Nanobody substitutions against a DUF1579 domain-containing protein

The surface this nanobody covers is a stretch of beta strands bordered by loops, with aromatic and other nonpolar side chains lying among polar and charged ones. It belongs to a DUF1579 domain-containing protein from Alphaproteobacteria. All structures and binding outcomes here are computed predictions, and none has been measured in the laboratory.

Target sequence: MADWLEHLVGEWTCDADSIPSDPQGQTTGTETVERRGKWVVIESDDHARFQLVFNPQTGRVLGDFLNWHHPGLWIYDGAPDGDRLVLDNRGPRMDGGEGETDYQDIWTISSADERTTIGRFRDDSGEWRDFNVTRYRRKV

Starting nanobody: QLQLVESGGGLVQAGGSLRLSCTASGSFNVMGWFRQGPGKEREFVAVILLADGSPYYVDSVKGRFTISRDNAKNTLYLQMNSLKSEDTAVYYCAAARASYPIFEYWGKGTRVTVSS

Here is the predicted structure of the unmutated complex.
Amino acid sequence: MADWLEHLVGEWTCDADSIPSDPQGQTTGTETVERRGKWVVIESDDHARFQLVFNPQTGRVLGDFLNWHHPGLWIYDGAPDGDRLVLDNRGPRMDGGEGETDYQDIWTISSADERTTIGRFRDDSGEWRDFNVTRYRRKV
Amino acid sequence: QLQLVESGGGLVQAGGSLRLSCTASGSFNVMGWFRQGPGKEREFVAVILLADGSPYYVDSVKGRFTISRDNAKNTLYLQMNSLKSEDTAVYYCAAARASYPIFEYWGKGTRVTVSS
Repeated sequence: MADWLEHLVGEWTCDADSIPSDPQGQTTGTETVERRGKWVVIESDDHARFQLVFNPQTGRVLGDFLNWHHPGLWIYDGAPDGDRLVLDNRGPRMDGGEGETDYQDIWTISSADERTTIGRFRDDSGEWRDFNVTRYRRKV
Repeated sequence: QLQLVESGGGLVQAGGSLRLSCTASGSFNVMGWFRQGPGKEREFVAVILLADGSPYYVDSVKGRFTISRDNAKNTLYLQMNSLKSEDTAVYYCAAARASYPIFEYWGKGTRVTVSS
């Protein structure tokens, strides 16, 4: 799908579905997504940026993620599969121990106005464990 | 704006107990505690996955510290028992919404001093 990333363009509200309801009833965040040339750039409030590009020669999506308050860079590599985009990364162990473990982001288009992201890591038994579940709704 | 506010720090004798709190103004997928001792780098202490409540701890605090959450109050706790002088640090609350393993949000910290 040459234009999977185009679905992301626009303005979104987001809520972390795995977290119990906010006592104040507030949406937990916003994202603004713009096309910039071949890249799609995602700004998450004023704290983080994600950017993605589809390479039609490889069929792969490359991306990076930055948090303005953390001196780190996350590189993602993945591919579209129907309504899903599966992005792979490696990162620190959940318990702070030595070495790295596998991480995935699974981005799913549910409709024109809804999408979800599931973040998961591979635990010591080799099983995937979800740790991040975010629902996005396009702003009216 | 999304904010994390820690409280509960103070002076405590070795062997004593202290409970830290972190009140959040927003919803997150992962919350945790980090600490920075004098002259040391910031280190991971504990994290809780809010999807299923699973806690993870650095080895040096296992069995002594317990991370927990009160969903109704949107408040994260760190119960610290059997405190040692090595636990002296500024403790920071941290949270991730979409970018774990990178924590997007950080509190300003609360100081814990453990005296002999």

Each trial makes two substitutions in the parent, the best nanobody so far. Residues are numbered sequentially along each chain, without an antibody numbering scheme.

Trial 1 puts isoleucine in place of Ala96 and glycine in place of Ala98, both in CDR3, the nanobody's third binding loop. The starting design cannot be placed reliably on the target, so what its residues touch is unknown. The variant ranks about the same, and the parent stays. Its placement is also uncertain, leaving no contacts to interpret.

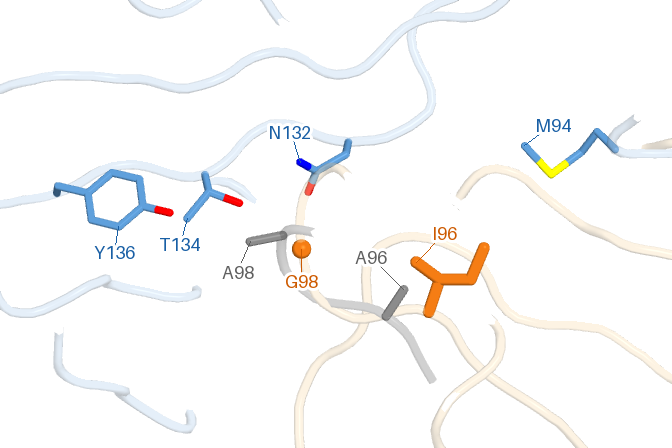
Isoleucine in place of Ala96 and glycine in place of Ala98, with old side chains gray, new ones orange, and target Met94, Asn132, Thr134 and Tyr136 blue. Here and below, any dashes link polar atoms that lie close in one sampled model; the discussion ignores those that don't recur across predictions.

Trial 2 tries arginine in place of Phe28 in the first binding loop, CDR1, and tryptophan in place of Ser99 in CDR3. Predicted binding is essentially unchanged, and neither is kept. Adding charge to one loop and bulk to the other produces no dependable pose.

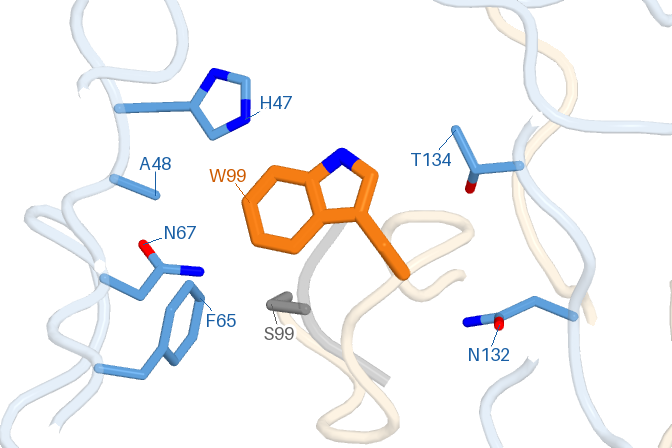
Tryptophan in place of Ser99, with the parent laid onto the new pose, near target His47, Phe65, Asn67 and Asn132.

Trial 3 has methionine in place of Ser99 and tyrosine in place of Phe103. It ranks roughly level with the parent, which stays. With a longer, nonpolar side chain and an extra hydroxyl in CDR3, the interface remains unresolved.

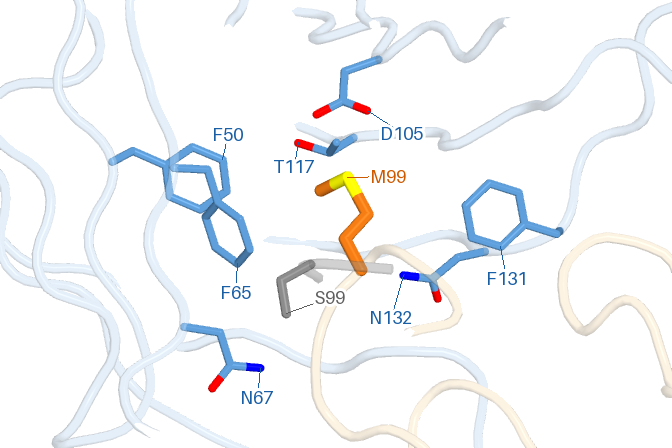
Methionine in place of Ser99, with target Phe65, Asp105, Phe131 and Asn132.

Trial 4 puts phenylalanine in place of Asp52 in the second binding loop, CDR2, and threonine in place of Tyr105 at the end of CDR3. The pair is predicted to impair binding and is dropped. One position trades a charge for a ring while the other loses a ring, but no reliable pose shows which matters.

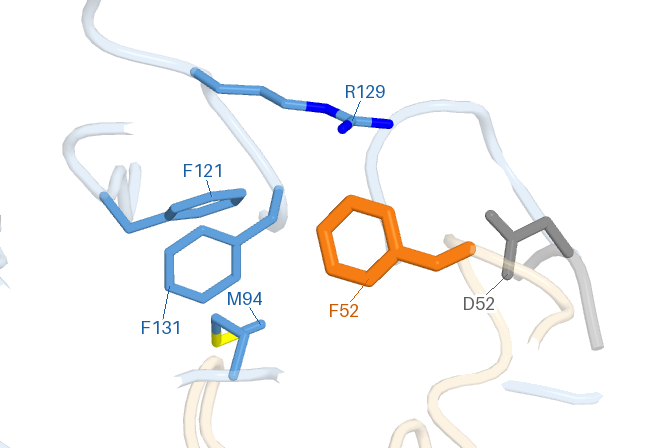
Phenylalanine in place of Asp52, with the parent laid onto the new pose, near target Met94, Phe121, Arg129 and Phe131.

Trial 5 tests alanine in place of Gly26 in CDR1 and glutamine in place of Ser54 in CDR2. This variant ranks worse and is set aside. Both substitutions enlarge small loop residues, which might restrict the loops, though there are no trustworthy contacts to confirm it.

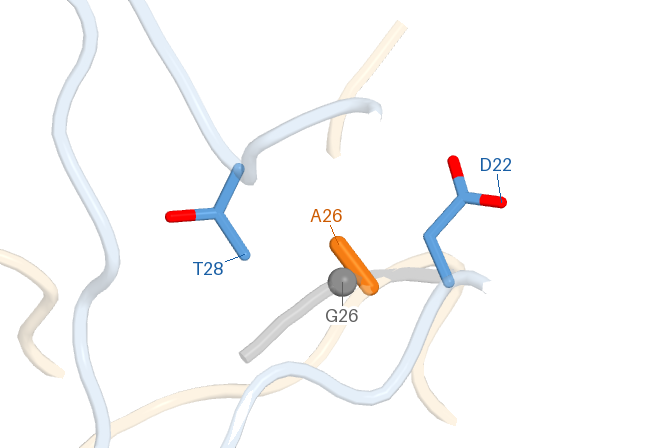
Alanine in place of Gly26, with target Asp22 and Thr28.

Trial 6 uses glutamate in place of Asn29 in CDR1 and phenylalanine in place of Leu49 in CDR2. Together they are expected to hurt, so the parent stands. The binding mode is too uncertain to blame either the new charge or the larger side chain.

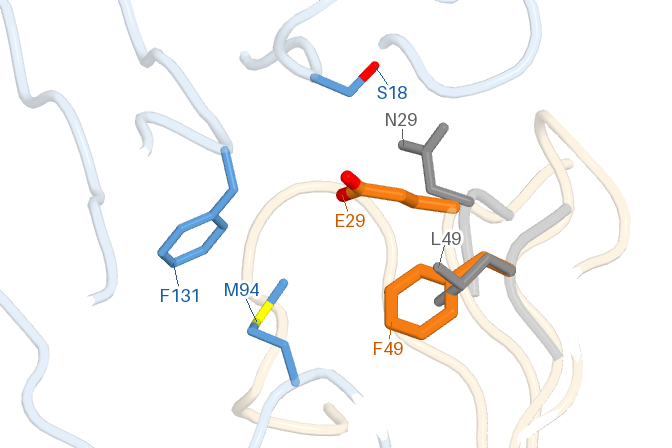
Glutamate in place of Asn29 and phenylalanine in place of Leu49, with the parent laid onto the new pose, near target Ser18, Met94 and Phe131.

Trial 7 puts tyrosine in place of Gly26 and phenylalanine in place of Tyr56, just beyond CDR2. The ranking hardly moves, and neither is retained. The nanobody still has no settled position on the target.

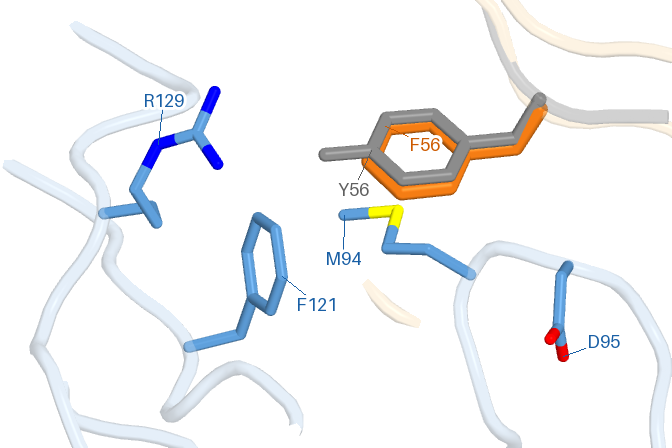
Phenylalanine in place of Tyr56, with target Met94, Asp95, Phe121 and Arg129.

Trial 8 alters CDR3 with asparagine in place of Arg97 and phenylalanine in place of Ile102. The result ranks worse and is discarded. The loop loses a positive charge and gains a ring, but without a credible pose the cause stays open.

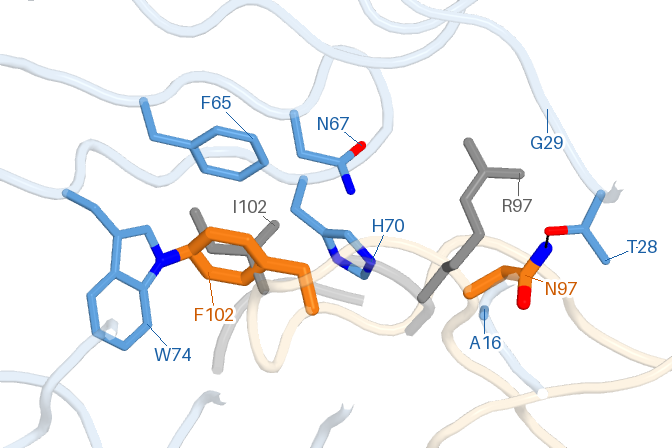
Asparagine in place of Arg97 and phenylalanine in place of Ile102, with target Ala16, Thr28, His70 and Trp74.

Trial 9 combines glycine in place of Ala98 with proline in place of Tyr100, where the parent's contacts are likewise unknown. The variant ranks far better and becomes the parent. It has a defined pose, in which the backbone of Gly98 hydrogen-bonds to target Asn132 and Pro100 rests against target Phe65 and Trp74. Proline restricts the backbone and offers a compact nonpolar ring, so it may both shape CDR3 and suit these aromatic partners. Gly98 brought no gain alongside Ile96 in trial 1, which points toward the proline or the combination, but proline is not tested alone.

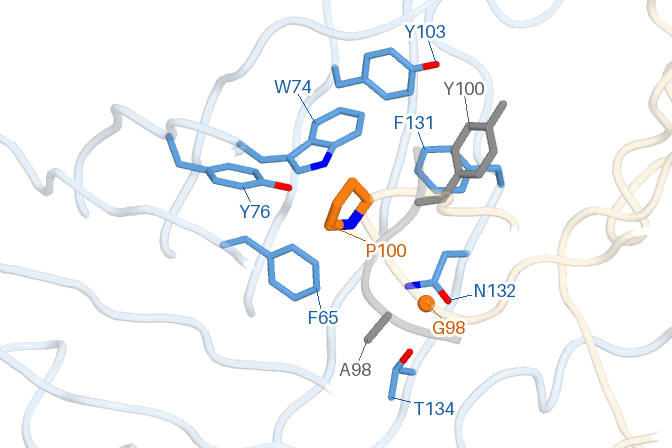
Proline in place of Tyr100 and glycine in place of Ala98, with target Phe65, Trp74, Phe131 and Asn132.

Trial 10 puts serine in place of Asn29 and isoleucine in place of Ala96. Asn29 lies against target Phe131 and Asn132, hydrogen-bonding to the latter and to the backbone of the former, while Ala96 has no consistent partner. The pair is predicted to improve binding, and both carry forward.

Ser29 touches target Asn132 without the old hydrogen bonds, and Ile96 reaches target Met94. Binder Pro101 gains contact with target Trp74 and Met94, while binder Val47, Leu49 and Tyr56 leave that methionine. Nonpolar packing by CDR3 may outweigh the lost bonds. Ile96 also appeared in trial 1, so any benefit it brings probably depends on the surrounding residues.

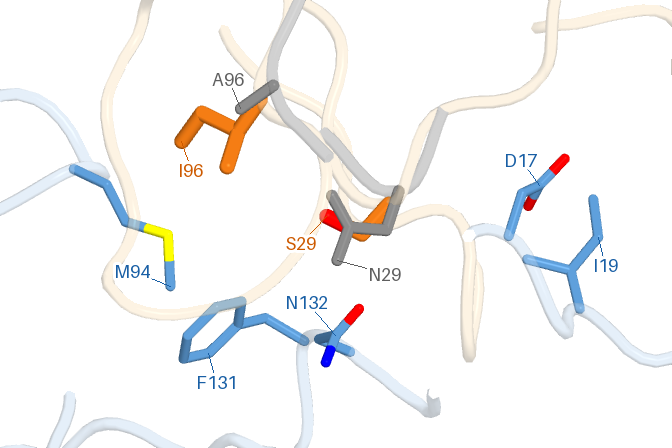
Serine in place of Asn29 and isoleucine in place of Ala96, with target Met94, Phe131 and Asn132.

Trial 11 tries isoleucine in place of Ser99 and methionine in place of Pro101. Ser99 hydrogen-bonds to target Asp105 and touches target Phe131, and Pro101 sits among target Trp74, Met94, Tyr103 and Phe131. The variant ranks far worse and is dropped.

Ile99 meets target Asp105, Thr117, Gly119 and Asn132, but its side chain cannot hydrogen-bond. Met101 keeps the proline's partners except target Trp74, and binder Tyr56 takes over from Ile96 against target Met94. Covering a carboxylate with hydrocarbon and loosening the loop are both plausible costs.

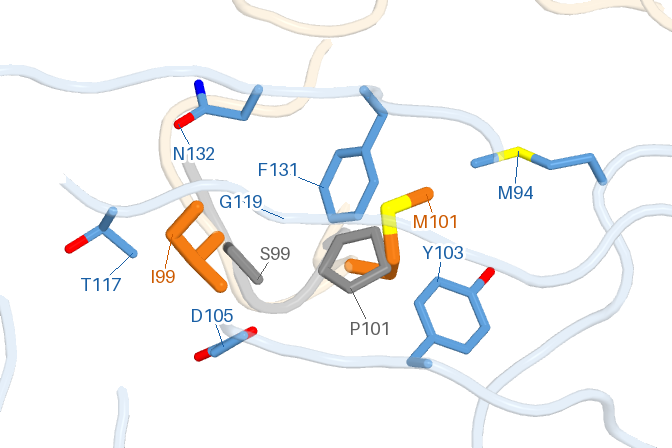
Isoleucine in place of Ser99 and methionine in place of Pro101, with target Met94, Tyr103, Asp105 and Phe131.

Trial 12 has glycine in place of Ser99, the partner of target Asp105, and phenylalanine in place of Pro100, which contacts target Phe65 and Trp74. These are expected to hurt binding, and the parent stays.

Gly99 only grazes target Phe131 and Asn132, and the bond to the aspartate is gone. Phe100 keeps both aromatic partners and adds target Asn67 and His70. Binder Ile102 gains target Pro92, while binder Pro101 loses target Met94. The wider contact apparently cannot repay a lost hydrogen bond, a more flexible backbone, or both.

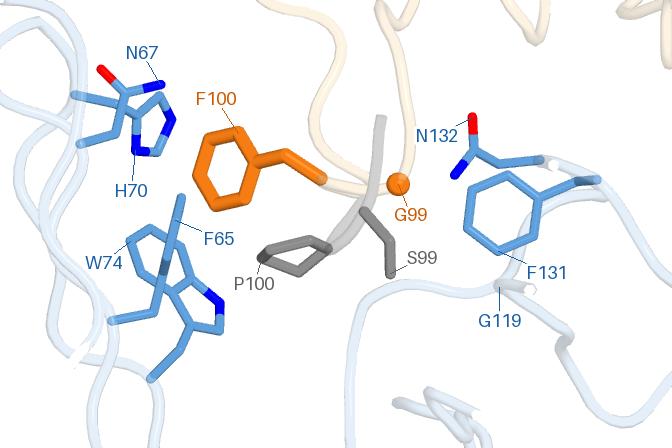
Phenylalanine in place of Pro100 and glycine in place of Ser99, with target Phe65, Asn67, His70, Trp74 and Phe131.

Trial 13 puts isoleucine in place of Ala51 in CDR2 and tyrosine in place of Gly98. In this parent, Ala51 scarcely reaches target Asp130, and Gly98 only brushes target Phe131 and Asn132. The variant ranks better and becomes the parent.

Ile51 now leans on target Asp130, and Tyr98 covers target Ala16 and Thr134. Binder Ser29 and the backbone of binder Arg97 gain hydrogen bonds to target Asn132, and Arg97 also bonds to the backbone of target Thr27. Binder Ile102 loses target Trp74. The larger side chains probably fill unused space and steady neighbouring polar contacts, though their shares cannot be separated.

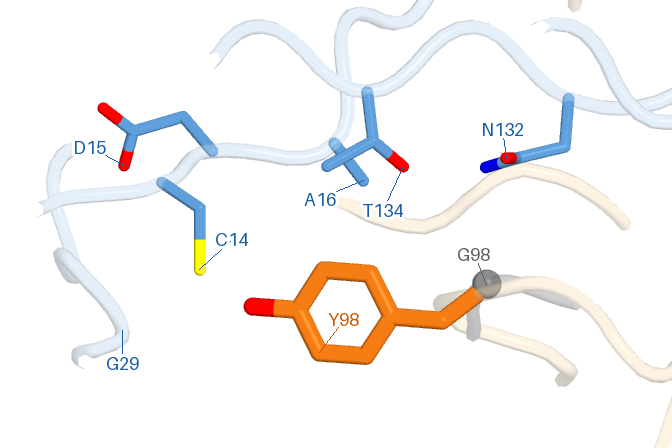
Tyrosine in place of Gly98, with target Cys14, Ala16, Asn132 and Thr134.

Trial 14 tests lysine in place of Gly26, which just skims target Asp22, and leucine in place of Ile102, which rests on target His70. The pair is predicted to impair binding severely and is not kept.

Lys26 finds no lasting partner despite the nearby acid, while Leu102 still meets target His70. The hydrogen bonds from binder Ser29 to target Asn132 and from binder Arg97 to target Thr27 disappear, as does the contact of binder Tyr98 with target Ala16. These losses away from the substituted positions suggest an indirect disturbance of the loops.

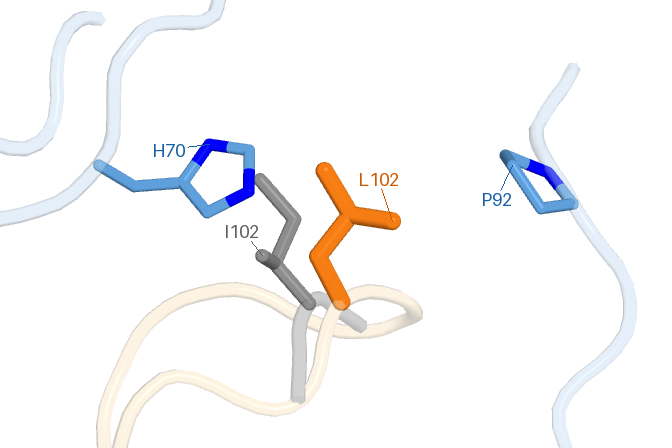
Leucine in place of Ile102, with the parent laid onto the new pose, near target His70 and Pro92.

Trial 15 uses arginine in place of Ile96, which touches target Met94, and aspartate in place of Glu104, which hydrogen-bonds to target His47 and Asn67. It ranks far worse, leaving the parent unchanged.

Arg96 lies against target Phe131, and Asp104 bonds only to target Asn67. Target Met94 loses binder Val30 and gains binder Val47 and Leu49, with Leu49 also reaching target Phe131. Binder Ser29 and Arg97 lose the same bonds as in trial 14. Aspartate may be too short to bridge its polar site, and a charge may sit poorly on the nonpolar patch.

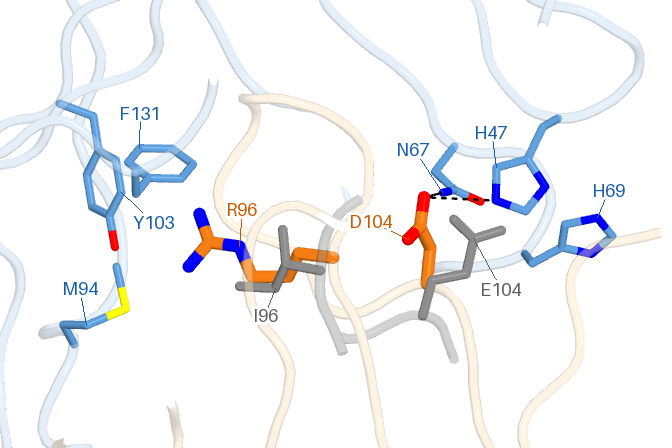
Aspartate in place of Glu104 and arginine in place of Ile96, with target His47, Asn67, Met94 and Phe131.

Trial 16 puts tyrosine in place of Ser29, which hydrogen-bonds to target Asn132, and asparagine in place of Leu50, which lightly touches target Ser18 and Ile19. The combination is expected to hurt greatly and is discarded.

Tyr29 contacts target Ser18, Phe131 and Asn132 without the hydrogen bond, and Asn50 meets target Pro20. The pose shifts, bringing binder Tyr98 to target His47 and binder Ile102 to target Trp74, while binder Val30, Tyr56 and Arg97 lose their respective interactions with target Phe131, Asp95 and the Thr27 backbone. Tyrosine may be too bulky here, although the asparagine could also contribute.

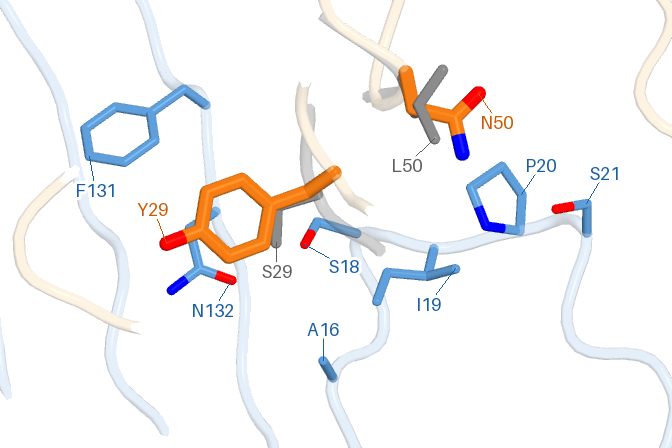
Tyrosine in place of Ser29 and asparagine in place of Leu50, with target Ser18, Pro20, Phe131 and Asn132.

The best design overall comes from trial 13. It differs from the start by Ser29, Ile51, Ile96, Tyr98 and Pro100, ranks far better, and has a confidently predicted interface.

Final nanobody: QLQLVESGGGLVQAGGSLRLSCTASGSFSVMGWFRQGPGKEREFVAVILLIDGSPYYVDSVKGRFTISRDNAKNTLYLQMNSLKSEDTAVYYCAAIRYSPPIFEYWGKGTRVTVSS

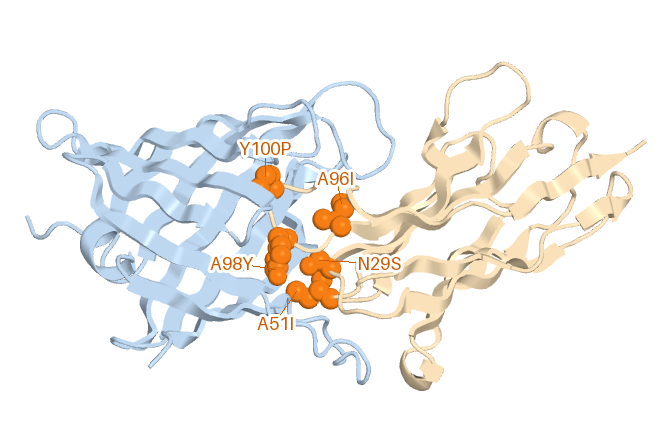
The final complex, with the target pale blue, the nanobody pale orange and side chains that differ from the start as orange spheres.

The predictions favor an interface carried by CDR3. Prolines at binder positions 100 and 101 fit the patch formed by target Phe65, Trp74, Met94, Tyr103 and Phe131, with a nonpolar side chain at binder position 96 against the methionine. Around this core they favor well-matched polar groups: a small hydroxyl at binder position 99 for target Asp105, glutamate at 104 for target His47 and Asn67, arginine at 97 for the target Thr27 backbone, and serine at 29 for target Asn132. Extra bulk is favored as the pair of binder Tyr98, over target Ala16 and Thr134, and binder Ile51, beside target Asp130.

Because substitutions come in pairs, each preference is an inference. On that footing, the predictions argue against replacing either binder proline, removing the hydroxyl at 99, shortening the acid at 104, charging position 96 or placing a large ring at 29. They also favor leaving binder Gly26 and Ile102 alone.